The starting design was a nanobody modelled against restriction endonuclease subunit S from Enterobacteriaceae. Every structure and binding effect described here was computed, and none was measured.

Target sequence: MSCRYLKIEDFCSTGSGGTPSRAKPEYYEGGDIPWIKSGDLKDSKIYEANEYITAAGLENSSAKIVEKDSILIAMYGATVGRLAILGINAATNQAICNIRPEKTIAD

Starting nanobody: QLQLVESGGGLVQAGGSLRLSCTASGSYFLMGWFRQGPGKEREFVAVIIVSDGRTYYVDSVKGRFTISRDNAKNTLYLQMNSLKSEDTAVYYCAAWSLSDGKLYSYWGKGTRVTVSS

The two are predicted to dock like this:
Amino acid sequence: MSCRYLKIEDFCSTGSGGTPSRAKPEYYEGGDIPWIKSGDLKDSKIYEANEYITAAGLENSSAKIVEKDSILIAMYGATVGRLAILGINAATNQAICNIRPEKTIAD
Amino acid sequence: QLQLVESGGGLVQAGGSLRLSCTASGSYFLMGWFRQGPGKEREFVAVIIVSDGRTYYVDSVKGRFTISRDNAKNTLYLQMNSLKSEDTAVYYCAAWSLSDGKLYSYWGKGTRVTVSS
């Protein structure tokens, strides 16, 4: 029977997040792709990540790159309702809704 | 002091409708609704971008709930149709402002919605 599951990006209008398998160290070790988790949202602009993933991690998960100036919102969990604005391009975990800019948010 | 005041909660039968309002003072770039059901964590429901009107919803309410804003009254709305028992929650209005590169969040005290079968 063919699978008719919706893609994870169908949960947010602009993109989706993911967590590369923790059982695969090659998805994390030596990675240079910033990966933002909902716990990293501090109602501030993000210029640096606390954790990084590899290209393999990105490709083998639901994580996708979210462009600079996107708004990130924690959708559930202990940090629900916290925001950040990306100051860099980064991937996010599955608990974050991203809203891509139509315009740069002015200071 | 900036304040968000929710109203419109109440008891409604499943399949019914209810409209929540949130009166705000001040200027915000993003406004939204969150909810906390009995024994559950608070969760995202919907947001609206003030400048362009784009809206985003959690999947469980998509097609049933509509977020909107009346700029003249500075009032945020949530129209809730086809209500289900799992929509029972305290609904919180939230708003965000940006000043000097810092984000500020503002939350109302909540309005209770109970959906009976």

Residues are numbered sequentially along each chain, without an antibody scheme. The nanobody's framework residues F34, R42 and F44 lay against target M75, V80 and G81. Among its binding loops, CDR1 placed F29 on target I71, CDR2 met target I99, R100 and E102, and CDR3 set L103 against target D43, S44 and the L83–I85 strand.

## Step 1: I49V

The CDR2 substitution I49V was predicted to bind better and became the current lead. Isoleucine had touched target I99, whereas valine rested against target E102. Binder R54 lost its salt bridge to that glutamate, but binder F29 and L30 gained hydrophobic contacts, suggesting that the smaller side chain let CDR1 settle closer.

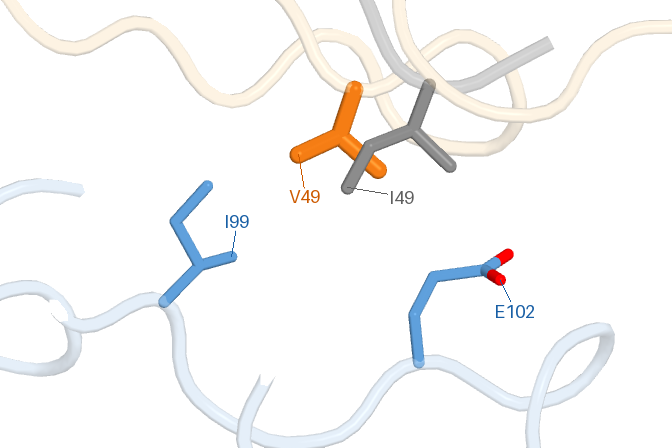
I49V near target I99 and E102, with the old side chain gray, the new one orange and target residues blue. Here and below, any dashes link polar atoms that lie close in one sampled model; only those that persist from model to model count as bonds in the text.

## Step 2: D52Y

Predicted affinity was far lower with D52Y, also in CDR2. The aspartate had only grazed target E102. The tyrosine variant could not be placed reliably on the target, so its contacts offer no explanation.

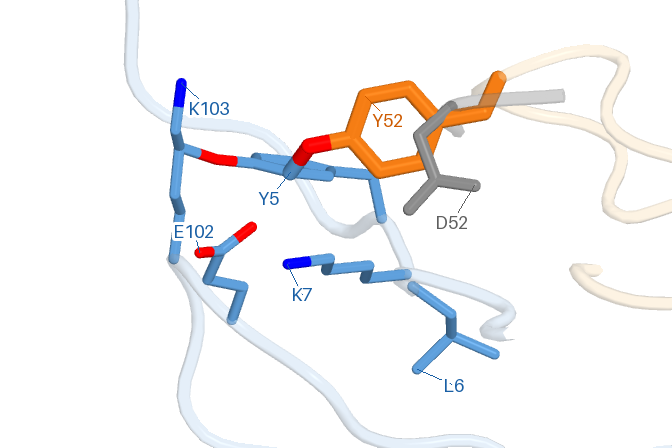
D52Y with target Y5, L6, K7, E102 and K103.

## Step 3: F29T

In CDR1, F29T was expected to hurt badly. Phenylalanine had spanned target I71, L83 and I105, while threonine held no lasting contact. A small polar side chain probably could not cover this hydrophobic patch.

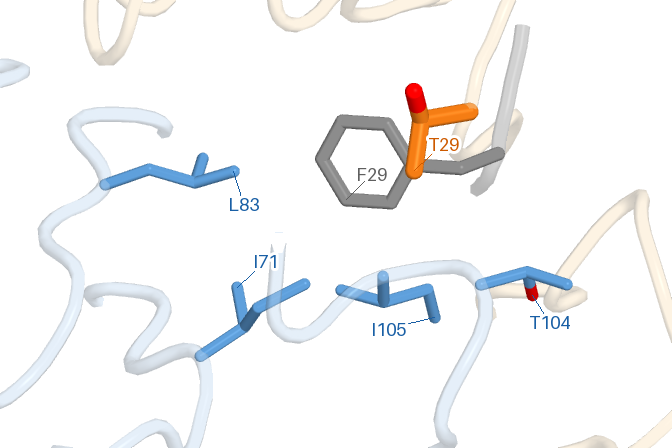
F29T beside target I71, L83 and I105.

## Step 4: L98Y

With L98Y in CDR3, predicted affinity was higher, and the substitution joined I49V in the current lead. Leucine had scarcely reached target I105, but tyrosine lay against both I85 and I105. The ring's extra reach apparently outweighed a few contacts lost elsewhere.

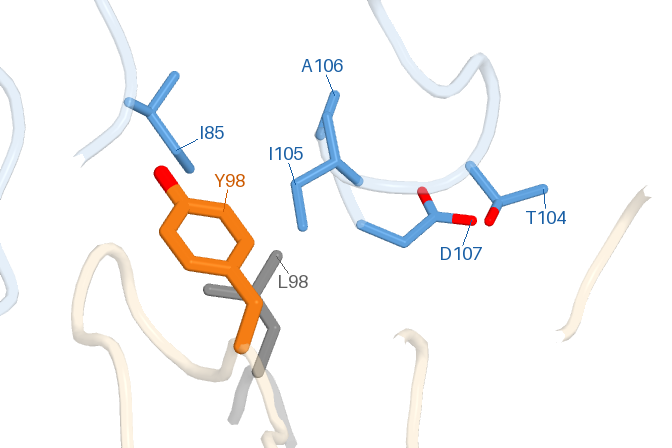
L98Y beside target I85, I105, A106 and D107.

## Step 5: L103E

The CDR3 variant L103E was predicted to bind far worse. Leucine had nestled against target D43, L83, A84 and I85. Glutamate would plausibly be unwelcome between an acid and a hydrophobic strand, though no dependable binding arrangement emerged to support that reading.

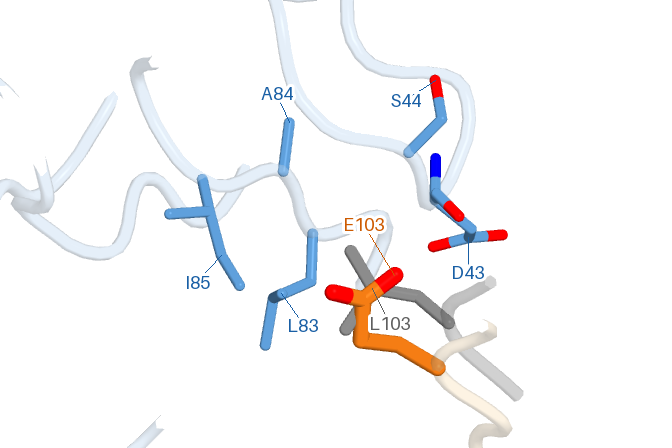
L103E with target D43, S44, L83, A84 and I85.

## Step 6: Y56E

Just past CDR2, Y56E was expected to hurt. Tyrosine had covered target C12, C97 and I99. Glutamate kept both cysteine contacts and hydrogen-bonded to the backbone of target C12, but gave up I99. The new bond may not have repaid the lost hydrophobic packing.

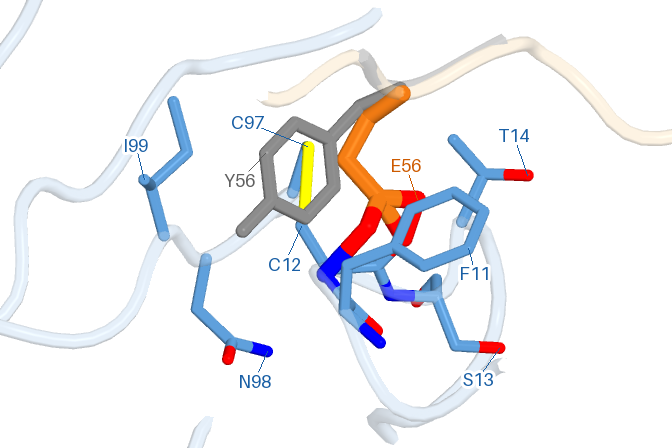
Y56E near target C12, C97 and I99.

## Step 7: Y56M

Y56M left predicted affinity far lower than the current lead's. Methionine touched target F11, C12 and C97 but missed I99. The nanobody also shifted, and its L30 and V47 came off target I73, so hydrophobic character alone seemed insufficient here.

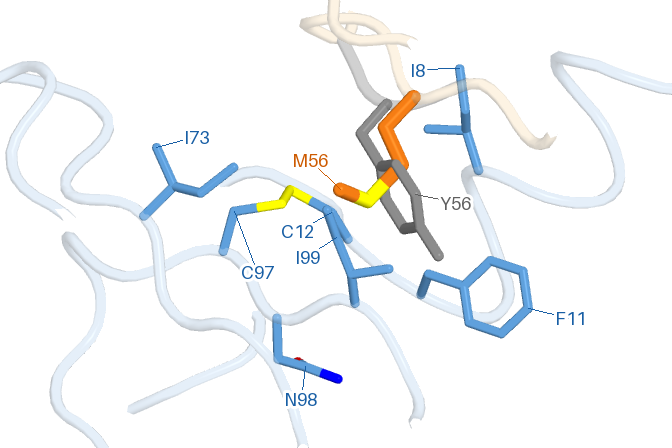
Y56M near target F11, C12, I73, C97 and I99.

## Step 8: T55L

Predicted affinity was essentially unchanged by T55L in CDR2, and the substitution was not kept. Threonine had made no consistent contact, and leucine merely brushed target D10, as would fit a position at the interface's margin.

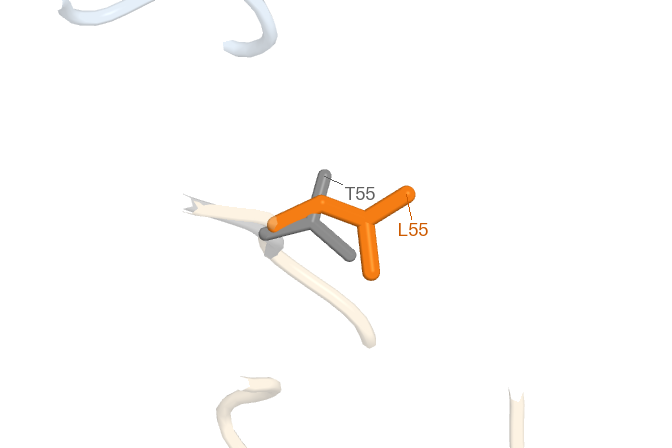
T55L, with no target residue close enough to draw.

## Step 9: Y56W

The Y56W variant was predicted to bind much worse. Tryptophan retained target C12 and I99, lost C97, and reached I8 and F11, hydrogen-bonding to the I8 backbone. Meanwhile binder V49, S51 and R54 lost contacts with target P101 and E102. The larger ring may have disturbed CDR2's fit.

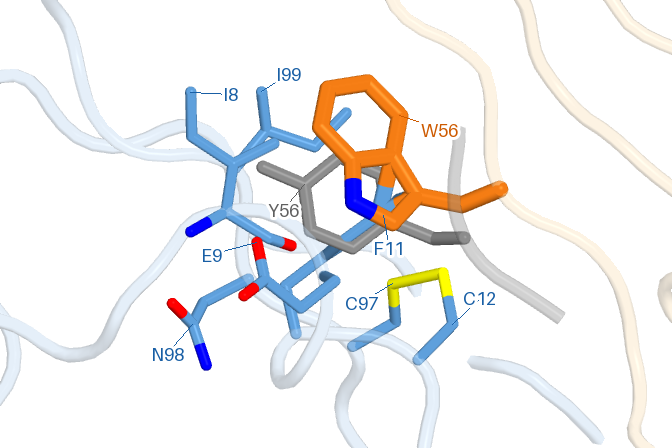
Y56W among target I8, F11, C12, C97 and I99.

## Step 10: V49R

V49R was expected to hurt considerably. Where valine had simply leaned on target E102, arginine formed a salt bridge with it and a hydrogen bond to the backbone of target R100. However, binder F29 lost target I105 and binder L30 lost target I73, suggesting that the long side chain cost CDR1 some packing.

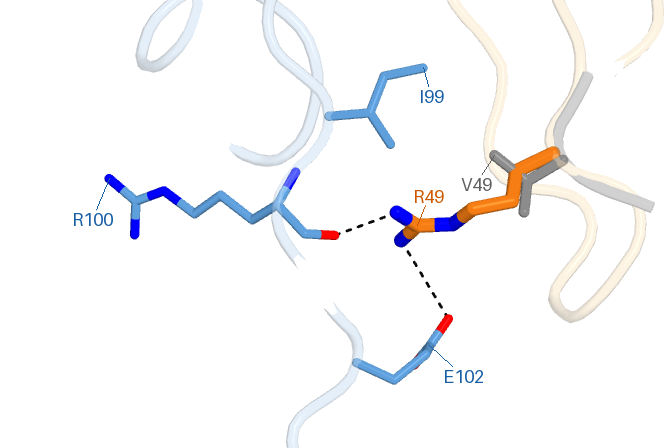
V49R beside target I99, R100 and E102.

## Step 11: R54Y

In CDR2, R54Y lowered predicted affinity. Tyrosine still touched target R100 but lacked arginine's hydrogen bonds to the backbones of target R100 and P101. Binder L30 and V49 also lost contacts. Perhaps the rigid ring fitted poorly against this target loop.

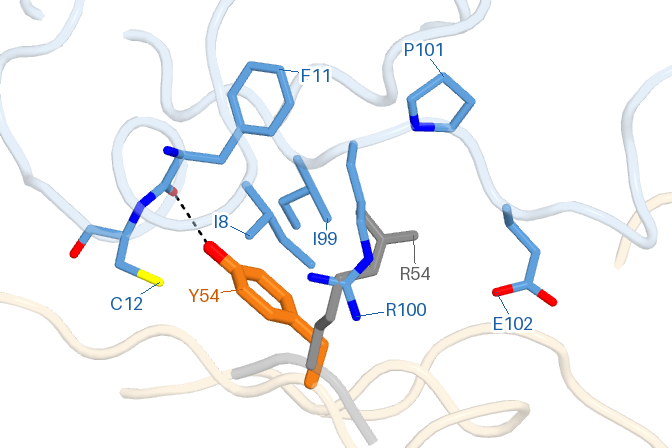
R54Y near target I99, R100, P101 and E102.

## Step 12: V49F

Predicted affinity fell sharply with V49F. Phenylalanine exchanged valine's contact with target E102 for target I71, I99 and I105, seemingly a good chemical match. Yet binder R54 lost its bond to target P101, and binder Y56 left target C97. Together with isoleucine and arginine, this suggested that position 49 had little room for bulk.

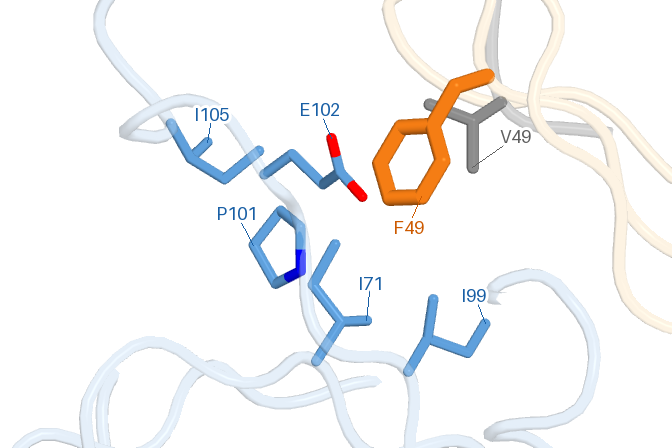
V49F among target I71, I99, E102 and I105.

## Step 13: Y98A

Back in CDR3, Y98A was predicted to bind worse. Alanine made no stable contact where tyrosine had bridged target I85 and I105. As with leucine earlier, a shorter reach was the likely drawback.

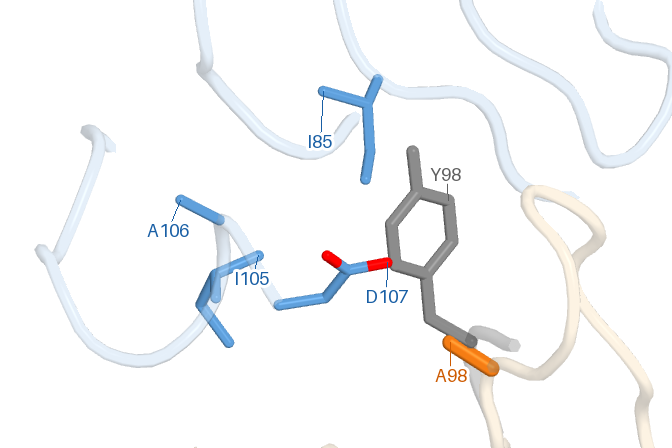
Y98A with target I85, I105, A106 and D107.

## Step 14: R54V

R54V made little difference to predicted affinity, so the current lead stood. Valine hardly reached target R100 and lost both of arginine's hydrogen bonds to the target backbone. Binder Y56 gained a bond to the backbone of target R100, which may have compensated.

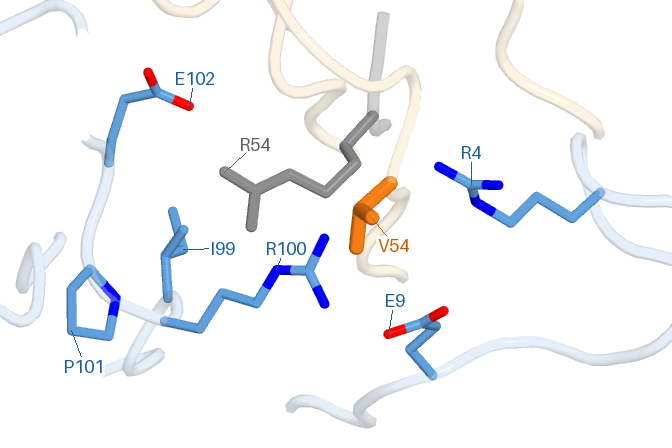
R54V near target I99, R100, P101 and E102.

## Step 15: Y56H

Predicted affinity was lower with Y56H. The nanobody moved, and histidine hydrogen-bonded to target T14 and touched G15 and C97, leaving C12 and I99. Binder V49 and S51 also lost target E102. Tyrosine's size and shape seemed to suit this site better than any replacement tried.

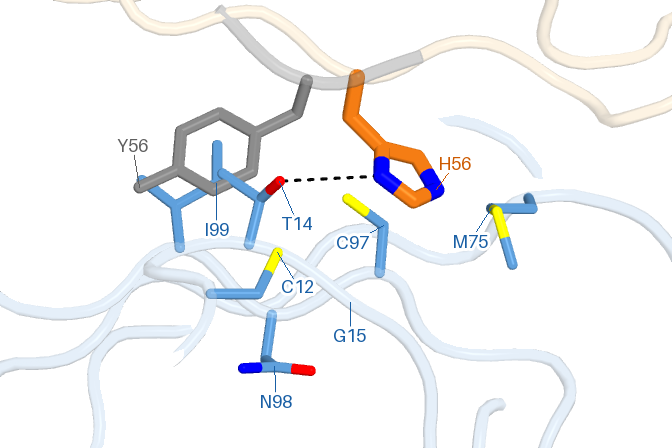
Y56H near target C12, T14, G15, C97 and I99.

## Step 16: R54I

R54I was expected to help and was carried into the current lead. Isoleucine traded arginine's hydrogen bonds for packing against target I99. The nanobody repositioned, with its L30 reaching target I71 and its D52 bonding to the backbone of target E102. An aliphatic side chain longer than valine and less bulky than tyrosine may have suited this spot.

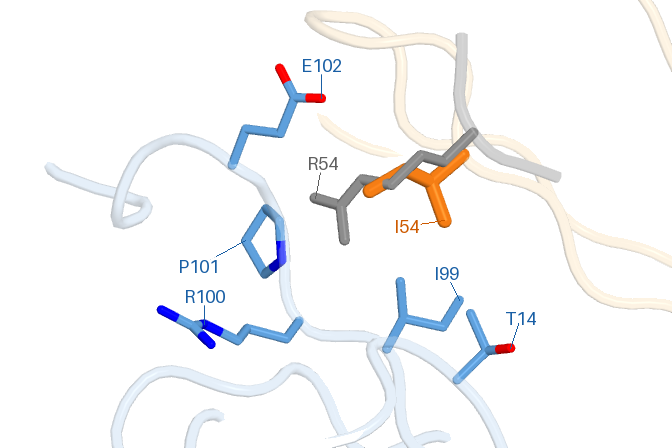
R54I beside target T14, I99, R100 and E102.

## The resulting design

The best design overall combined I49V, R54I and L98Y. It was predicted to bind far better than the start, with a confidently modelled interface.

Final nanobody: QLQLVESGGGLVQAGGSLRLSCTASGSYFLMGWFRQGPGKEREFVAVIVVSDGITYYVDSVKGRFTISRDNAKNTLYLQMNSLKSEDTAVYYCAAWSYSDGKLYSYWGKGTRVTVSS

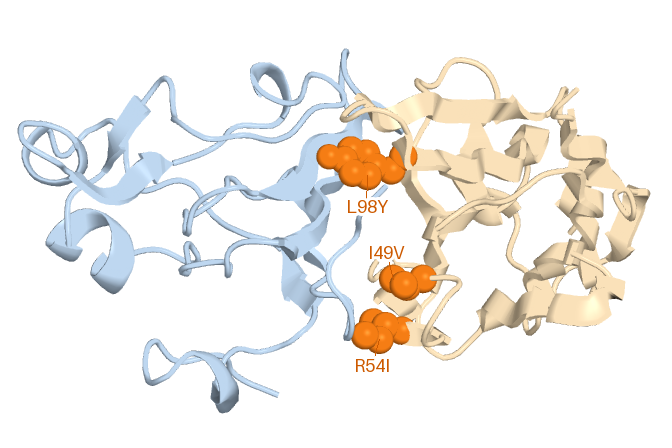
The final complex, with the target pale blue, the nanobody pale orange and the side chains changed by I49V, R54I and L98Y as orange spheres.

## What this target wants

The predictions favored a binder that covers the target's hydrophobic strand residues I71, I73, L83, I85 and I99 with closely fitting side chains. On the nanobody, that meant aromatic rings at F29, Y56 and Y98, leucine at 103, a compact valine at 49 and isoleucine at 54. Binder L30 added packing, and binder F44 and L103 made backbone hydrogen bonds to target M75 and D43, respectively.

The predictions disfavored shrinking binder position 29 or 98, enlarging 49, putting glutamate at 103 or tyrosine at 52 or 54, and every tested replacement of Y56. A new hydrogen bond or salt bridge was no guarantee of higher predicted affinity when the surrounding packing suffered.